Q: What are the sequences?

A: The target is a FixH family protein from Methylobacterium: MGTGVALASSFSRGSSDPYAFELVEREVKQGYGTTILVRLVDERTGKVVPDAVLFISRIDMSPHGMAAMTAPLELQADTMPGYYRFETDLSMEGAWALTLAAKIPGHPNPIQRRLVLQAVP

The starting binder is an antibody Fv, with heavy (HC) and light (LC) chains each numbered sequentially: VH: QVQLVQSGAEVKKPGASVKVSCKASGYTSKNLVISWVRQAPGQGIEWMGWILPYVDFINYAQKVQGRVTMTTDRSTSTAYMDLRSLRSDDTAVYYCARHRPFYNSSYDDDDDEYVWGQGTTVTVSS VL: DVVMTQSPLSLPVTLGQPASISCRSSQSVLDIFGEDKLNWFQQRPGQSPRRLIYKVSNRDSGVPDRFSGSGSGTDFTLKISRVEAEDVGFYYCMQDADYTITFGGGTKVEIK

Q: Where does it sit?

A: Mainly on the target strand running from V53 to R58. HC L52, F57 and P101 and LC Y99 gather around target F55, while LC E35 forms a salt bridge with target R58. All structures and outcomes here are computed predictions, not measurements. Each trial is compared with the reference, the best design so far.

Q: Trial 1 makes HC V55L, HC S105F and LC Y99P. V55 contacts target V53, K103 and P105, S105 grazes target S57 and R58, and Y99 lies against target F55. What happens?

A: It is predicted to be deleterious. The binder sits differently: L55 moves to target L75, Q76 and A77, F105 only brushes target S57, and P99 meets target F55 and K103. That rearrangement obscures each mutation's role.

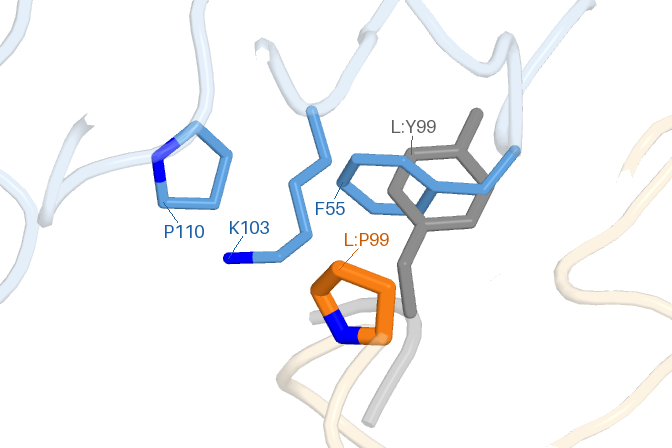
LC Y99P near target F55, K103 and P110, with the old binder overlaid on the new pose (old side chain gray, new orange, target blue). The close-ups each come from a single predicted structure, whose polar contacts are dashed; only those that persist from model to model count as bonds in the text.

Q: Trial 2 pairs HC N31E in CDR-H1 with LC F33M in CDR-L1. N31 touches target V53, and F33 rests on target I56, R58 and T99. The result?

A: A large predicted loss, with no reliable pose. Flexible methionine may replace a flat ring poorly, though the added charge could also matter.

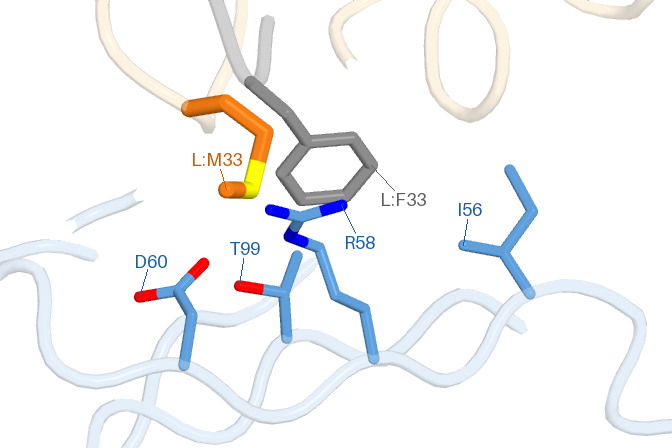
LC F33M with target I56, R58, D60 and T99.

Q: Trial 3 tries LC I32M, F33Y and Y99F. I32 skims target T99 and Q112, beside F33 on target R58, while Y99 contacts target F55. How does it fare?

A: It is far less likely to bind, by the model, and its placement is uncertain. Both rings survive, so gaining or losing a hydroxyl may matter, but M32 could also be responsible.

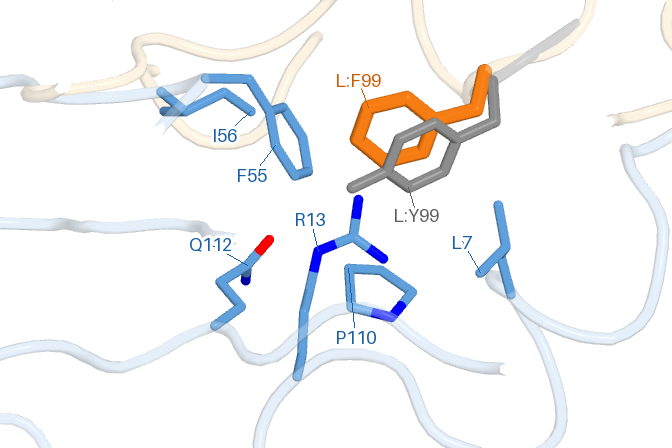
LC Y99F overlaid on the earlier pose, near target L7, F55 and P110.

Q: Trial 4 combines HC Y107T, LC I32Q and LC Y99W. Y107 lightly touches target R58 and T70 to P72, I32 is near target Q112, and Y99 is on target F55. What follows?

A: A steep predicted loss. With no dependable pose, contacts cannot explain it, and the starting design remains the reference.

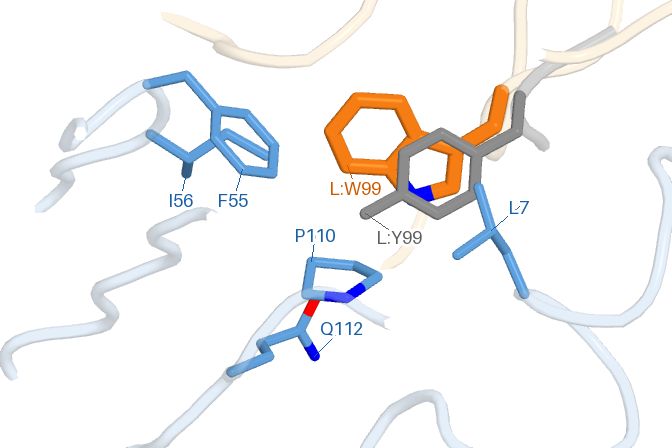
LC Y99W overlaid on the earlier pose, near target L7, F55 and I56.

Q: Trial 5 makes HC L52F and F57M in CDR-H2. Both original residues contact target F55, and F57 also reaches target L7, K103 and P110. And then?

A: The modelled interface improves, and both carry forward. F52 stays on target F55, and M57 keeps its predecessor's partners except L7. As the pose shifts, HC Y54 and V55 and LC I32 gain contacts, while HC N31 and P101 lose theirs. A larger ring with a pliable neighbour may fit better around target F55.

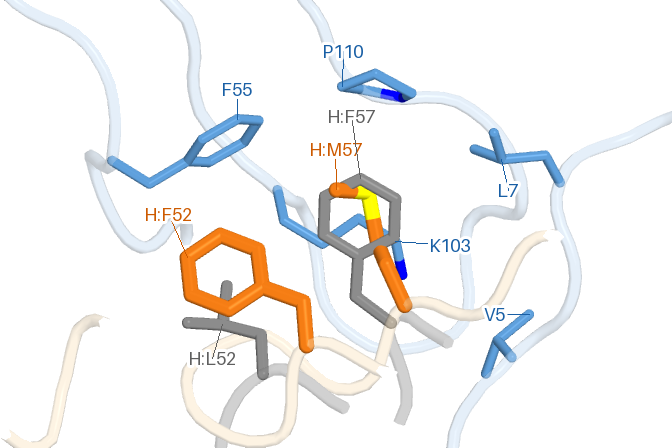
HC L52F and F57M with target L7, F55, K103 and P110.

Q: Trial 6 brings HC P101L, LC I32Q and LC K37R. Only I32 has steady contacts, with target I56, T99 and Q112. What is the outcome?

A: A predicted gain, making this the reference. Q32 hydrogen-bonds to target Q112, as two amides can. L101 and R37 make no steady contact, but HC N104 and S105 gain hydrogen bonds to the target backbone, perhaps because removing proline lets CDR-H3 adjust. LC E35 loses its salt bridge. I32Q also appeared in trial 4, so the accompanying changes matter.

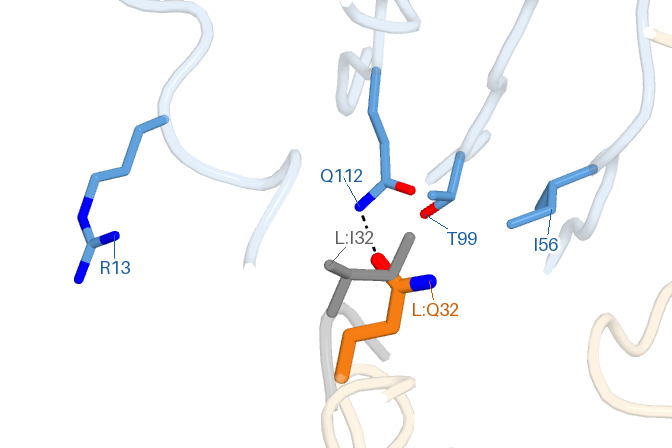
LC I32Q with target I56, T99 and Q112.

Q: Trial 7 makes HC Y54L, N104K and D108N. Y54 covers target V53 and F55, N104 touches target I56 and hydrogen-bonds to the S57 backbone, and D108 has no steady partner. What happens?

A: It is predicted to be beneficial, and all three are kept. L54 retains target V53, while K104 and N108 make only glancing contacts. In the shifted pose, HC N31 hydrogen-bonds to the target F55 backbone, and HC Y103 pairs backbones with target S57 and lies against R58, though HC S105 loses a bond to target I59. The benefit may be indirect, and removing a negative charge near target E74 could help.

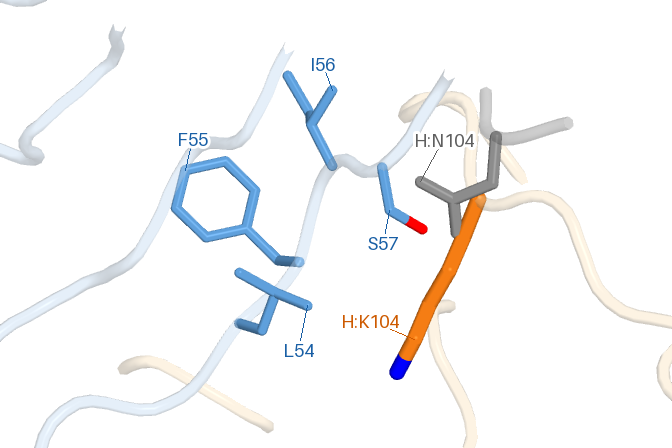
HC N104K with target L54, F55, I56 and S57.

Q: Trial 8 tries HC I58F, HC Y107D and LC F33T. I58 grazes target T3. Y107 now contacts target P72 and hydrogen-bonds to E74 and D89, and F33 rests on target R58 and T99. The verdict?

A: It is predicted to diminish binding sharply, leaving no trustworthy pose. Two contacting rings disappear, and aspartate would probably face repulsion from the target's acidic side chains.

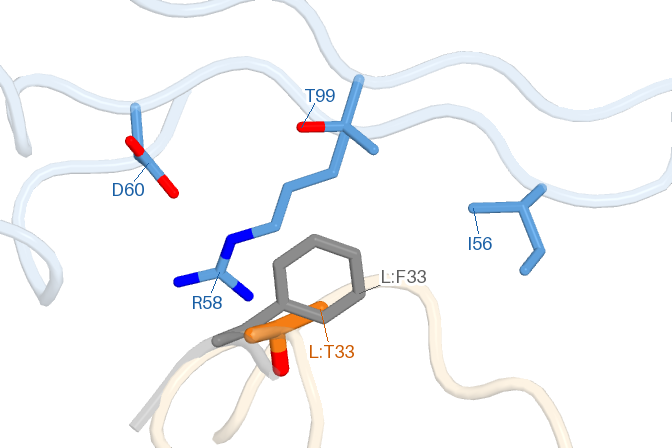
LC F33T overlaid on the earlier pose, near target I56, R58 and T99.

Q: Trial 9 pairs HC Y103A with LC D98F. Y103 engages target S57 and R58, while D98 brushes target A8. What results?

A: The modelled interface deteriorates. A103 only skims target F55 to S57, and F98 grazes target S9. HC N31 and Y107 also lose hydrogen bonds. Alanine could still pair backbones, so the ring against target R58 may be what holds the loop in position.

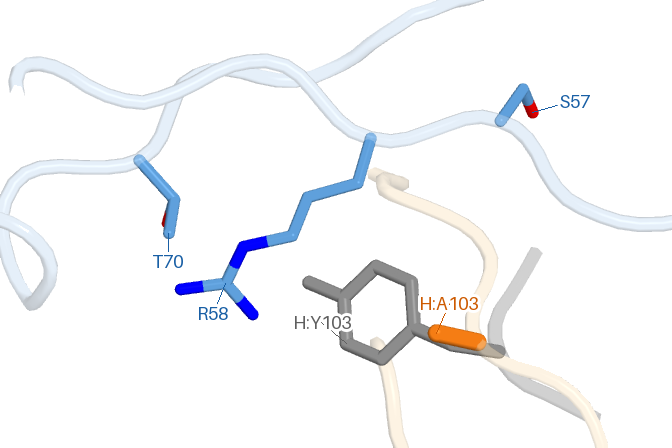
HC Y103A with target S57, R58 and T70.

Q: Trial 10 makes HC N59L, HC K104H and LC F33D. N59 has no steady contact, K104 skims target L54, F55 and S57, and F33 sits on target R58 and T99. How does it do?

A: It is much less likely to bind, by the model, which cannot place it confidently. Aspartate might pair with target R58, but it offers little packing surface and would lie near target D60.

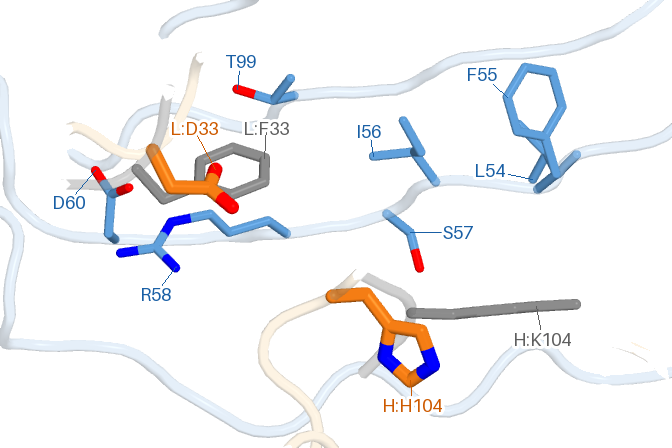
LC F33D and HC K104H with target F55, S57, R58 and D60.

Q: Trial 11 combines HC Y107R and LC F33Y. Y107 engages target P72, E74 and D89, and F33 contacts target R58 and T99. What happens?

A: A large predicted loss. R107 keeps target P72 and the backbone hydrogen bond to E74, and forms a salt bridge with D89, but no longer packs against E74. Y33 keeps target R58 and loses T99. Matching charges apparently cannot make up for poorer packing here.

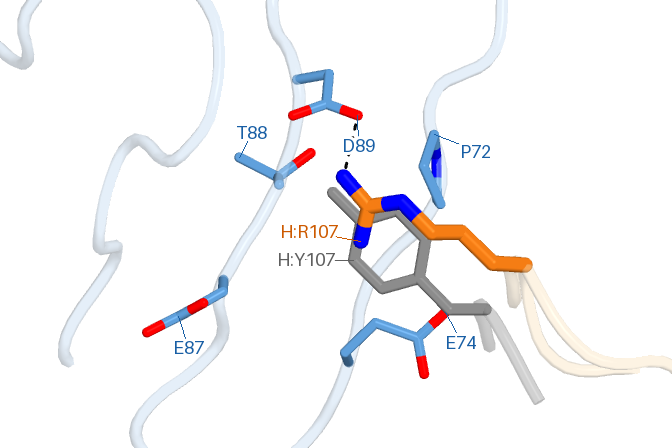
HC Y107R with target P72, E74 and D89.

Q: Trial 12 tries HC M57W, K104S and N108Y. M57 contacts target F55, K103 and P110, while K104 lightly touches the target strand and N108 target E74. The result?

A: The modelled interface deteriorates badly. W57 adds target F11, S104 brushes target S57, and Y108 has no steady partner. The pose shifts, and HC N31, W50 and V55 lose contacts. Tryptophan's bulk may displace its neighbours.

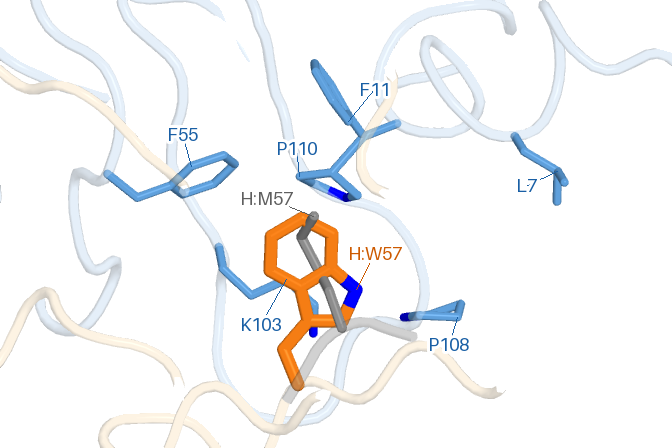
HC M57W with target F11, F55, K103 and P110.

Q: Trial 13 makes HC N31G, HC L54A and LC F33G. N31 hydrogen-bonds to the target F55 backbone, L54 touches target V53, and F33 covers target R58 and T99. What follows?

A: It is predicted to be strongly deleterious, and no convincing pose emerges. Trimming these side chains probably removes support from several loops at once.

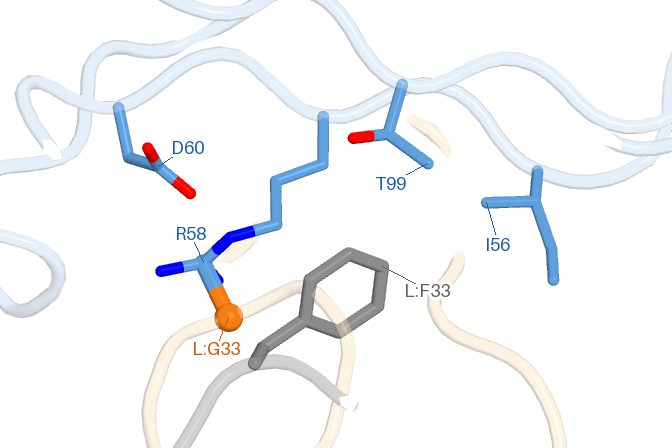
LC F33G with target I56, R58 and T99.

Q: Trial 14 pairs HC N31S with HC Y103Q. Both original residues hydrogen-bond to the target strand's backbone, and Y103 also lies on target R58. And the outcome?

A: A predicted loss. S31 has no steady contact, and Q103 only grazes the strand. The binder shifts, gaining CDR-H2 contacts with target V5 to L7, while HC Y107 loses its hydrogen bonds to target E74 and D89. As in trial 9, removing the ring may unsettle CDR-H3.

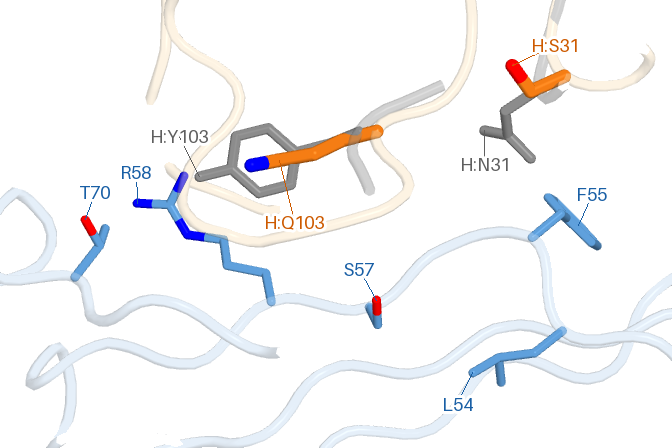
HC Y103Q and N31S with target F55, S57 and R58.

Q: Trial 15 makes HC V55R and M57Y. Both original residues touch target F55 and K103, with V55 also on V53 and M57 on P110. How does it fare?

A: It is far less likely to bind, by the model, and lacks a reliable pose. Arginine may be repelled by target K103, and tyrosine may crowd the patch.

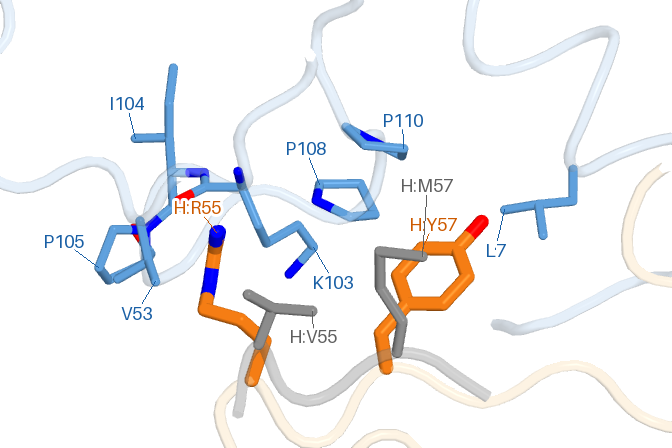
HC V55R and M57Y overlaid on the earlier pose, near target V53, K103 and P110.

Q: Trial 16 tries HC S105I and LC D98L. S105 hydrogen-bonds to the backbone of target S57, A71 and L73, and D98 brushes target A8. What happens?

A: It is predicted to diminish binding greatly. I105 lies against target L54, F55 and L75 instead, and L98 has no steady contact. HC N31 and Y103 lose their hydrogen bonds, and HC W50 leaves target L7. Isoleucine lacks serine's hydroxyl and is probably too bulky for its niche.

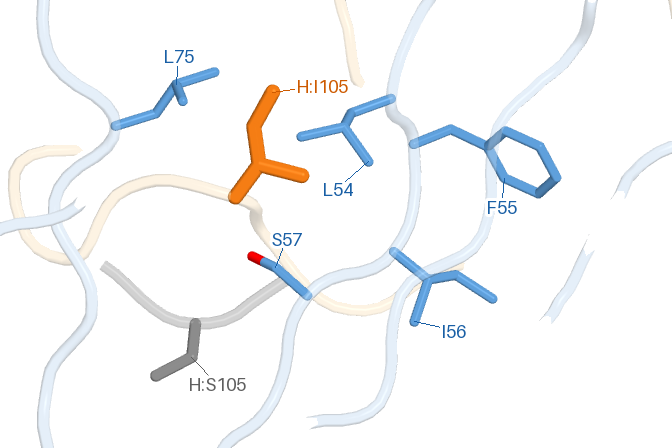
HC S105I with target L54, F55 and L75, the old binder overlaid on the new pose.

Q: Which design is best overall?

A: The one from trial 7, carrying HC L52F, Y54L, F57M, P101L, N104K and D108N with LC I32Q and K37R. It is a large predicted gain over the start, with a confidently modelled interface: VH: QVQLVQSGAEVKKPGASVKVSCKASGYTSKNLVISWVRQAPGQGIEWMGWIFPLVDMINYAQKVQGRVTMTTDRSTSTAYMDLRSLRSDDTAVYYCARHRLFYKSSYNDDDDEYVWGQGTTVTVSS VL: DVVMTQSPLSLPVTLGQPASISCRSSQSVLDQFGEDRLNWFQQRPGQSPRRLIYKVSNRDSGVPDRFSGSGSGTDFTLKISRVEAEDVGFYYCMQDADYTITFGGGTKVEIK

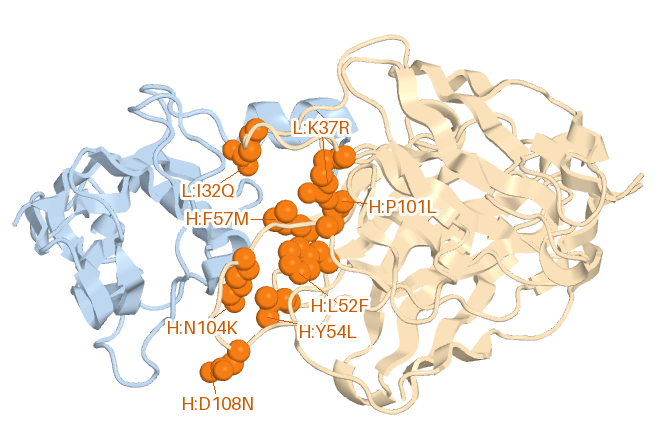
The final complex, target pale blue and binder pale orange, with changed side chains as orange spheres.

Q: What does this target want from a binder?

A: The predictions favor hydrophobic cover over target V53 and F55, supplied by HC F52, L54, V55, M57 and F102, with HC W50, HC F102 and LC Y99 against target L7. They also favor hydrogen bonds to the strand's backbone from HC N31, Y103 and a small, polar S105.

Target R58 suits the rings of HC Y103 and LC F33, plus the charge of LC E35, whose salt bridge is present in the final design. HC Y107 supplies packing and hydrogen bonding around target P72, E74 and D89, and the amide of LC Q32 matches target Q112.

The predictions disfavor replacing LC F33, LC Y99, HC N31, HC Y103 or HC Y107, enlarging HC M57 or S105, and putting positive charge at HC V55. Every trial changes several residues, so these are patterns rather than isolated effects.